Client: The target is a peptidoglycan binding-like domain-containing protein from Streptomyces.

Target sequence: MPTSPASRTTPAVAPVLRRGDHGPQVAELQLRLWQLDLYDGRVDGVYTRTVEDAVRSYQLARGIGDDTLGVYGAATRASLESETSEP

Starting binder: ITLETLKRLLKKNLKPKTMRRIFLRILRRMLRSGASLAEIRSVIEIFLEAAEANAGSGDDDDEDAAAFIKDLKRALEFVKKLEEEEKKKQ

Here is the predicted structure of the unmutated complex.
């Protein structure tokens, strides 16, 4: 019997993502960047140089200076999530 | 794309959303090719001049134009700050 511990929204701390990271949060990042035409690679959940370049482009385009350039931190995530749809 | 070609492209009557799409694609290519902060600033300035020149020319585009101009000004300030930080390390 499957159990469903459904927790829809409990992000106490969202992870910072960077080159070399992988997983479902990187895949979500890739899909959100795709919505803005900043990423056109595979949605494979791998934070590649291509993903890093797309994040850097987004940060420059929005003037986000609170995160390291090319690193998907809290400020960048808040901005990106505010203008994209949950994939 | 050369700066001269970019200026000629932006002299066309482009919609603000189209200019934004072109801007993002150019920024991405510049970063992948290792462009300097000064080169990136020059491109932002060109887009800002073009966007401001077109502002208020069409009523249905006014909100999009204002949003793009705001983003360009923020991007310009950010790049200028990065350039200043680079100079202080010398």
């Amino acid at each position: 019997m499957p159990t469903s511990p459904a927790s829809r929204t409990t992000p106490a701390v969202a992870p910072v993502l960077r080159r070399g990271d992988h997983g479902p949060q990187v895949a979500e990042l890739q899909l959100r960047l795709w919505q803005l035409d900043l990423y056109d690679g595979r949605v494979d959940g791998v934070y590649t140089r291509t993903v890093e370049d797309a994040v850097r482009s987004y940060q420059l385009a929005r003037g986000i200076g609170d995160d390291t350039l090319g690193v998907y931190g809290a400020a960048t995530r808040a901005s990106l999530e505010s203008e994209t749809s949950e994939p | 794309i050369t700066l001269e070609t970019l200026k000629r492209l932006l002299k066309k009557n482009l919609k603000p959303k189209t200019m934004r799409r072109i801007f993002l694609r150019i920024l991405r290519r510049m970063l992948r090719s290792g462009a300097s902060l000064a080169e990136i600033r020059s491109v932002i300035e060109i887009f800002l001049e073009a966007a401001e020149a077109n502002a208020g020319s069409g009523d249905d585009d006014d909100e999009d134009a204002a949003a793009f101009i705001k983003d360009l000004k923020r991007a310009l300030e950010f790049v200028k700050k990065l350039e200043e930080e680079e100079k202080k390390k010398q």

Consultant: Every structure and binding outcome here is computed rather than measured.

Client: In the binder's fourth helix, F78 lies against target L60, G63, I64, G65 and L69, while K80 has no steady contact. Would you expect F78N/K80R to help engagement?

Consultant: No, it should hinder it. The variant has no reliable predicted placement, and this pairing cannot separate the two changes.

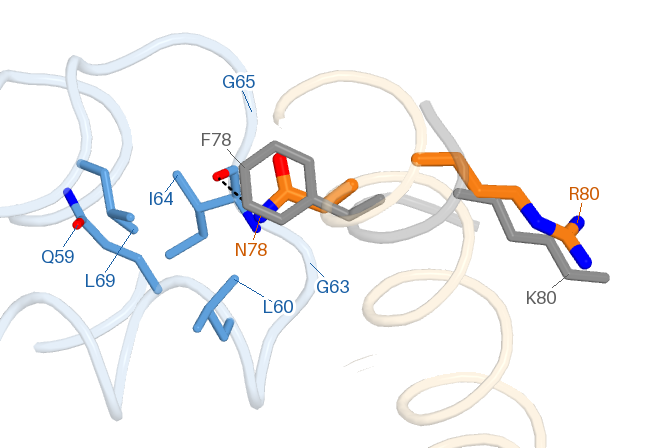
F78N/K80R near target L60, I64 and L69, with old side chains gray, new ones orange and target residues blue. Only one of the repeated predictions is pictured each time, with dashes for its possible hydrogen bonds; a bond that most other predictions lack is treated as absent in the text.

Client: Binder R32, in the second helix, touches target D53. If R32K/F78N were built, would it beat the parent sequence?

Consultant: Probably not; it is predicted to fall short. Its placement is uncertain too. Lysine keeps the positive charge, so I suspect the lost ring.

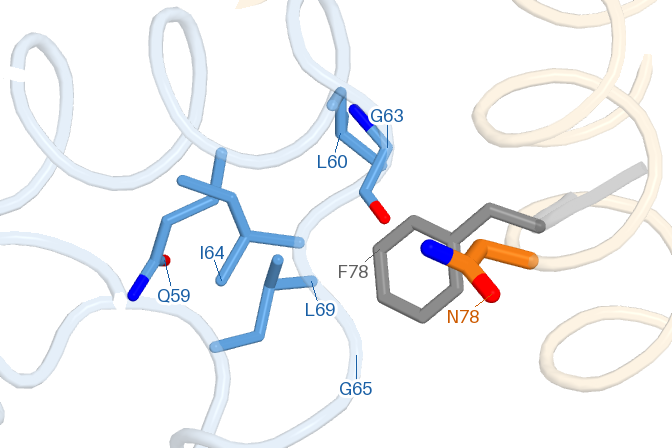
F78N beside target L60, I64 and L69.

Client: Rate F78N alone, at that same patch around target L60 and I64.

Consultant: Harmful to binding, most likely, again without a dependable pose. This sequence seems to need the ring to cover nonpolar side chains and glycine backbone, a job that suits small, polar asparagine poorly.

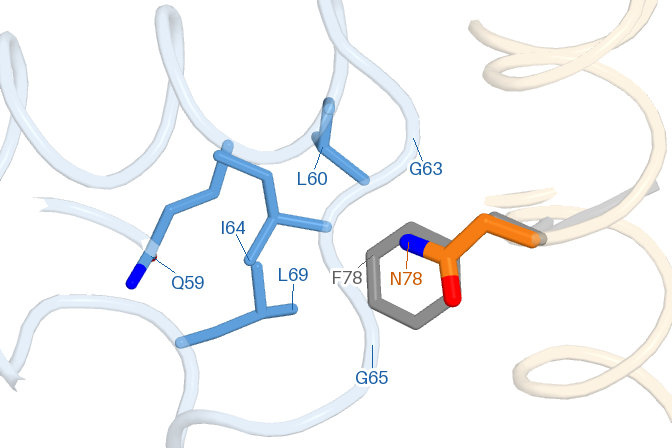
F78N with target L60, G63, I64, G65 and L69.

Client: Binder D71, in the fourth helix, forms a salt bridge with target R62. Should D71Y help?

Consultant: No, predicted engagement seems unaffected. Tyrosine cannot keep that charge pairing, but the pose is too uncertain to show whether anything compensates.

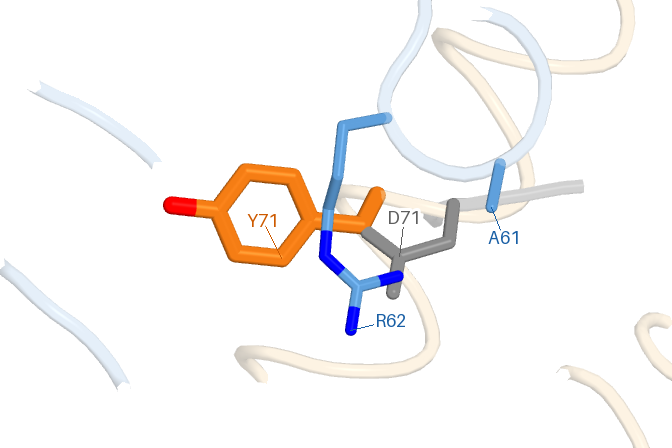
D71Y near target A61 and R62.

Client: I1, at the binder's tip, has no lasting target contact. Would I1L beat the parent sequence?

Consultant: Probably not; they should be even. No clear pose emerges, though a similar side chain away from the interface plausibly matters little.

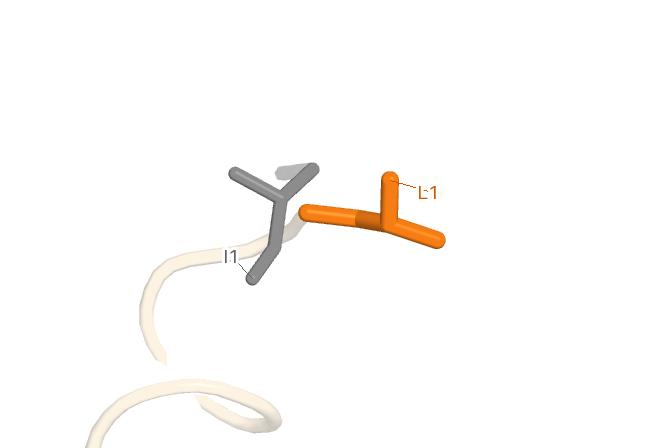
I1L, with no target residue close enough to draw.

Client: Binder R74 hydrogen-bonds to the backbone of target R62, a helical turn from the F78 patch. Rate R74A/F78N.

Consultant: Harmful, most likely, with no trustworthy placement. Alanine cannot make that side-chain bond, but F78N alone could account for the decline.

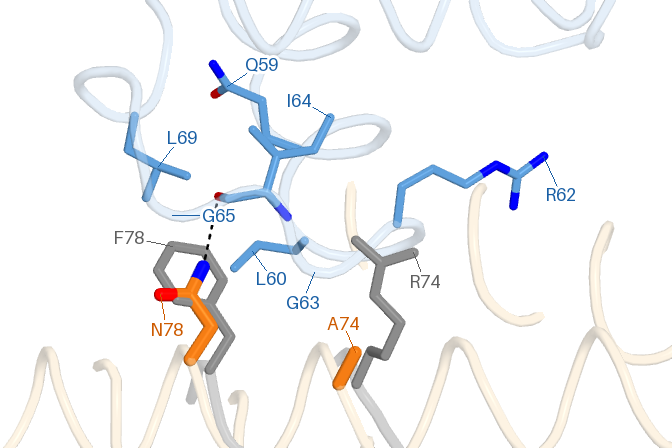
R74A/F78N near target L60, R62 and I64.

Client: Would you expect D71Y/F78N to help, replacing both the bridge to target R62 and the ring against target L60?

Consultant: No, it should hinder engagement, and the pose is unresolved. The single changes point to F78N as the likelier cause.

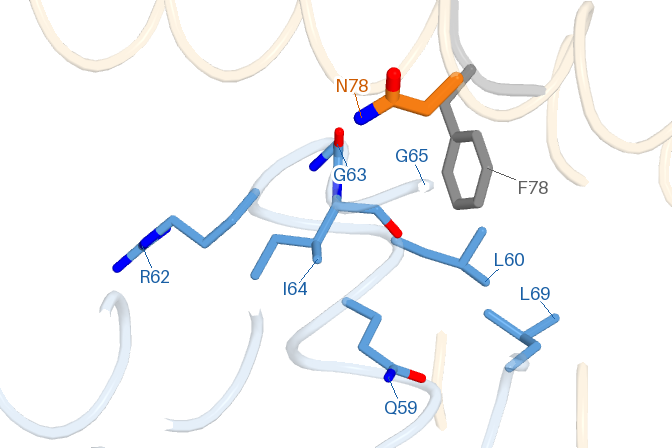
F78N near target L60, R62 and I64, with the variant laid onto the earlier design's pose.

Client: Binder L27, in the second helix, rests on target L60 and A61. Would L27I outdo the parent sequence?

Consultant: Most likely, yes, by a large predicted margin. I27 keeps A61 but leaves L60. Binder R20 and L24 now meet target R62, R20 bridges to target E83, and binder D71 eases away from R62. Isoleucine branches nearer the backbone, which may seat the helix better. This becomes the parent sequence.

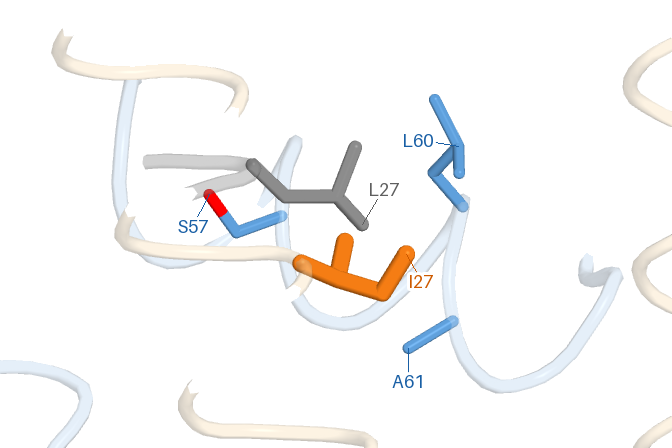
L27I beside target S57, L60 and A61.

Client: Nearby, binder L24 touches target L36, L38 and R62. Rate L24F.

Consultant: Harmful, most likely. The ring keeps those neighbors and adds target Y58 and A61, yet binder R20 loses its E83 bridge and binder V79 leaves target L60. The extra bulk may shift the binder out of its better fit.

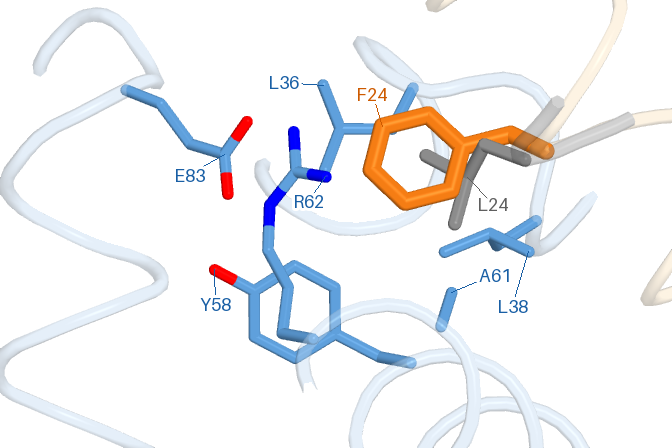
L24F among target L36, L38, Y58, A61 and R62.

Client: Binder L82, late in the fourth helix, sits against target L69. Should L82N help?

Consultant: No, it should hinder engagement severely. Asparagine only grazes L69, and binder R28 loses its bridge to target D40. That spot apparently favors a sizable hydrophobic partner.

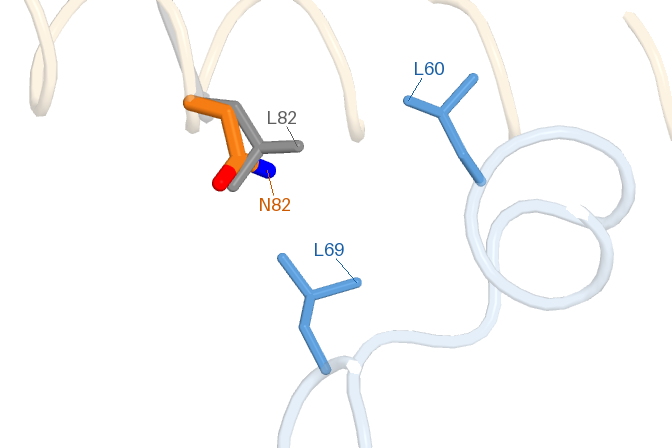
L82N near target L60 and L69.

Client: Binder A75 skims target L60, A61 and G63, and L82 meets target L69. Would A75G/L82V beat the parent sequence?

Consultant: Probably not; it is predicted to fall far short. G75 loses A61, V82 has no steady contact, and binder R28 releases target D37 and D40. Valine may be too short and glycine may loosen the helix, but their effects are not separated.

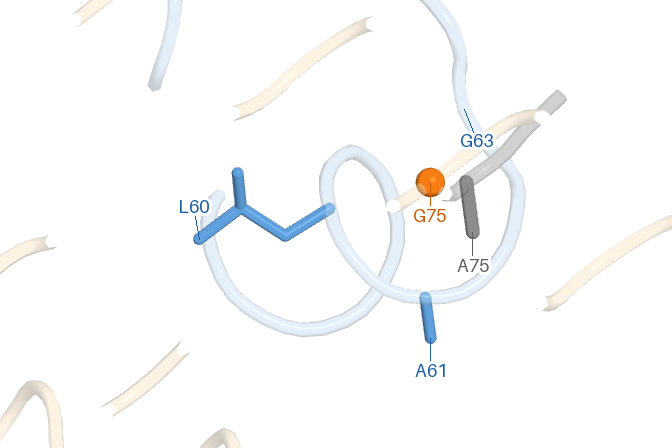
A75G near target L60, A61 and G63.

Client: Binder I40, in the third helix, brushes target L60, and D71 now only brushes target A61 and R62. Rate I40W/D71Q.

Consultant: Very harmful, most likely. W40 presses against L60 and Q71 hydrogen-bonds to R62, while binder R20 and V79 lose contacts. The local gains don't explain the drop. Tryptophan may crowd the helices, but neither change is isolated.

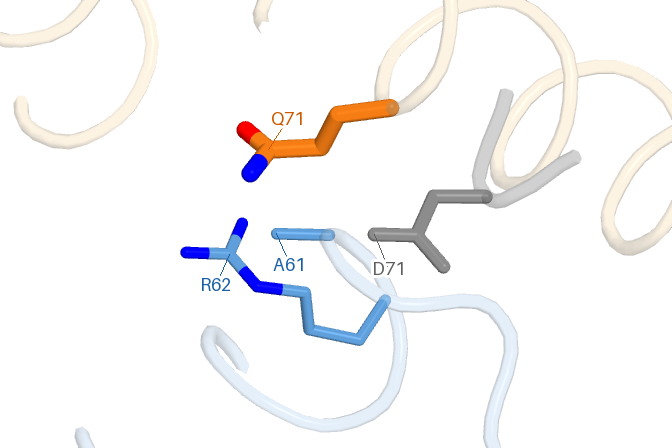
D71Q near target A61 and R62.

Client: Binder R74 now lies lightly against target R62, G63 and I64. Would you expect R74N to help?

Consultant: No, predicted engagement seems unaffected. Asparagine still skims R62 and G63, suggesting that arginine's length and charge add little here.

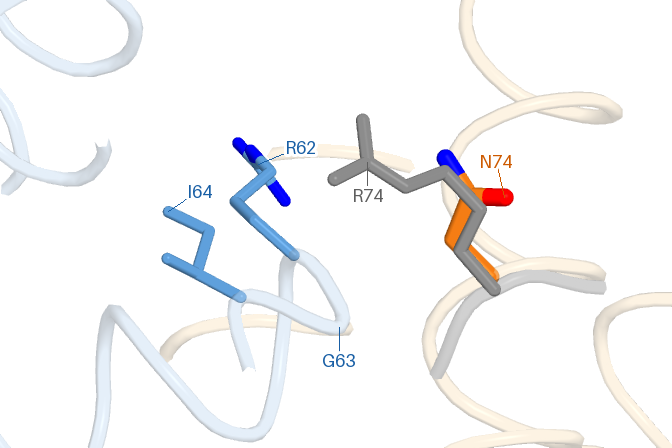
R74N near target R62, G63 and I64.

Client: In the second helix, binder R28 touches target D37 and L38, bonding to D37's backbone and bridging to D40. Binder L31 meets target S57 and L60. Would R28K/L31V beat the parent sequence?

Consultant: Most likely, yes; predicted binding is plainly better. K28 keeps L38 and the D40 bridge but releases D37, while V31 nestles against target D53, R56 and S57. Binder I27 gains S57 and binder D71 returns to target R62, though binder R20 loses its E83 bridge. The smaller side chains may let the helix settle closer, but neither earns the credit alone. Both enter the parent sequence.

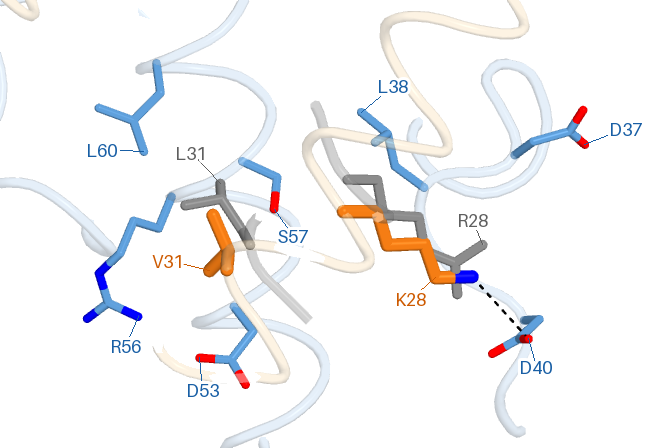
R28K/L31V near target L38, D40, D53, R56 and S57.

Client: In this parent sequence, binder D71 bridges to target R62 and F78 covers the patch from target L60 to L69. Rate D71Y/F78N here.

Consultant: Harmful, most likely. Y71 touches R62 without the salt bridge, N78 retains only target G63, and binder R21 loses its bridge to target D37. Giving up the ring and the charge together may be too much.

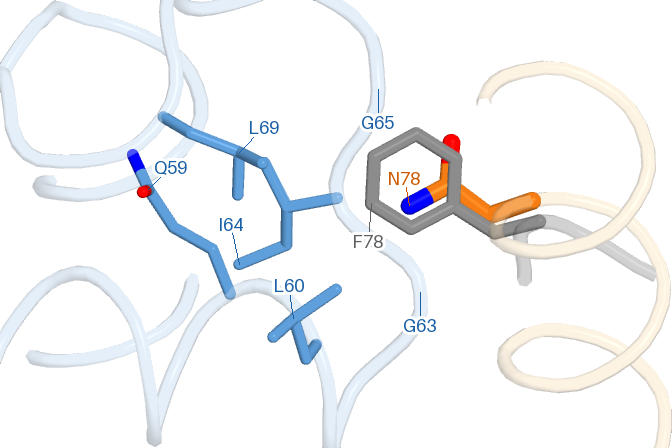
F78N against target L60, G63, I64 and L69.

Client: Binder F23, in the second helix, touches target A61. Should F23L/F78N help, with the F78 ring also leaving its patch?

Consultant: No, predicted engagement seems unaffected. L23 keeps A61 and N78 holds only target G63. Binder R20 regains target E83, while binder D71 lets go of target R62. That rearrangement may compensate, or this parent sequence may depend less on F78.

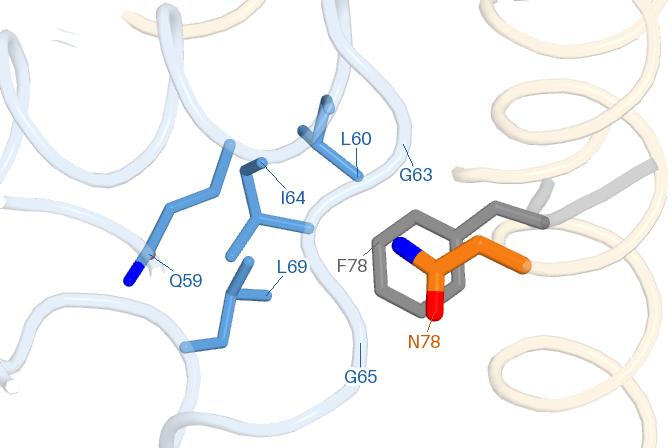
F78N beside target L60, G63 and I64.

Client: Binder T5, in the first helix, has no steady target contact. Would T5E/F78N, again replacing the ring near target I64, beat the parent sequence?

Consultant: Probably not; they should be even. E5 makes no lasting contact and N78 keeps just target G63. Binder R20 bridges to target E83 and binder K28 bonds to target D37's backbone, perhaps offsetting the loss. The cost of F78N seems to depend on the surrounding sequence.

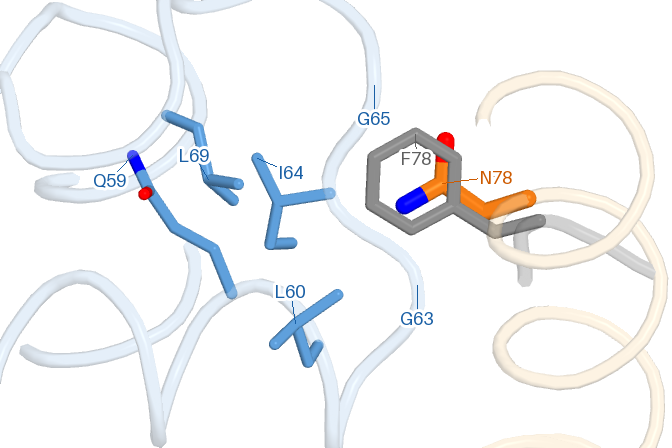
F78N near target G63, I64, G65 and L69.

Client: Binder R74 makes only glancing contact with target R62 and G63. Rate R74S.

Consultant: Neutral, most likely. Serine grazes the same residues, so, as with asparagine, a small polar side chain appears sufficient.

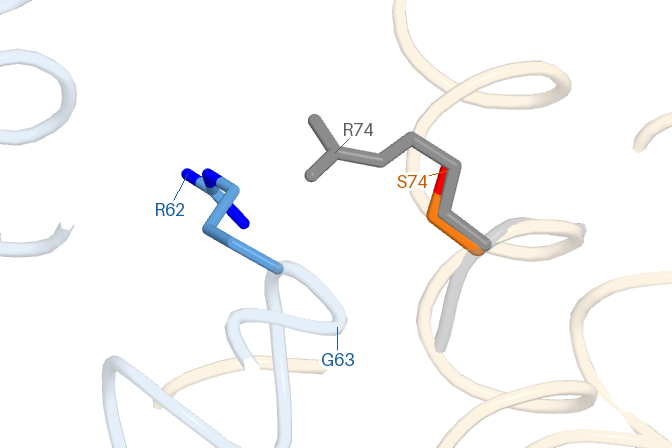
R74S near target R62 and G63.

Client: Which design comes out best overall?

Consultant: The one carrying L27I/R28K/L31V. It is predicted to bind far better than the start, with a confidently modelled interface.

Final sequence: ITLETLKRLLKKNLKPKTMRRIFLRIIKRMVRSGASLAEIRSVIEIFLEAAEANAGSGDDDDEDAAAFIKDLKRALEFVKKLEEEEKKKQ

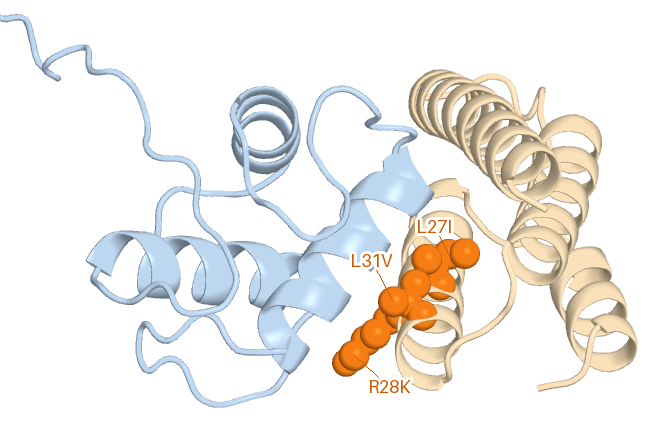
The whole final complex, with the target pale blue, the binder pale orange and side chains that differ from the start as orange spheres.

Client: What does this target want from a binder?

Consultant: The predictions favor compact hydrophobic side chains on the binder's second helix, facing the target helix from D53 to A61. Isoleucine at binder position 27 is the clearest gain, and valine at 31 is favored together with lysine at 28. Positive binder residues R21, R25 and K28 meet the target's acidic D37 and D40.

On the binder's fourth helix, they favor keeping F78 over the target's L60 to L69 patch, although some later variants tolerate its loss. Leucine at 82 appears important too, despite not being a main contact in the final model. Binder A75 fits against target A61, and D71 pairs with target R62, though that bridge seems dispensable on its own. Binder position 74 accepts small polar residues.

They disfavor phenylalanine at binder position 24, asparagine at 82, and the pairs A75G/L82V and I40W/D71Q. Extra contact from a larger side chain does not by itself mean better predicted binding.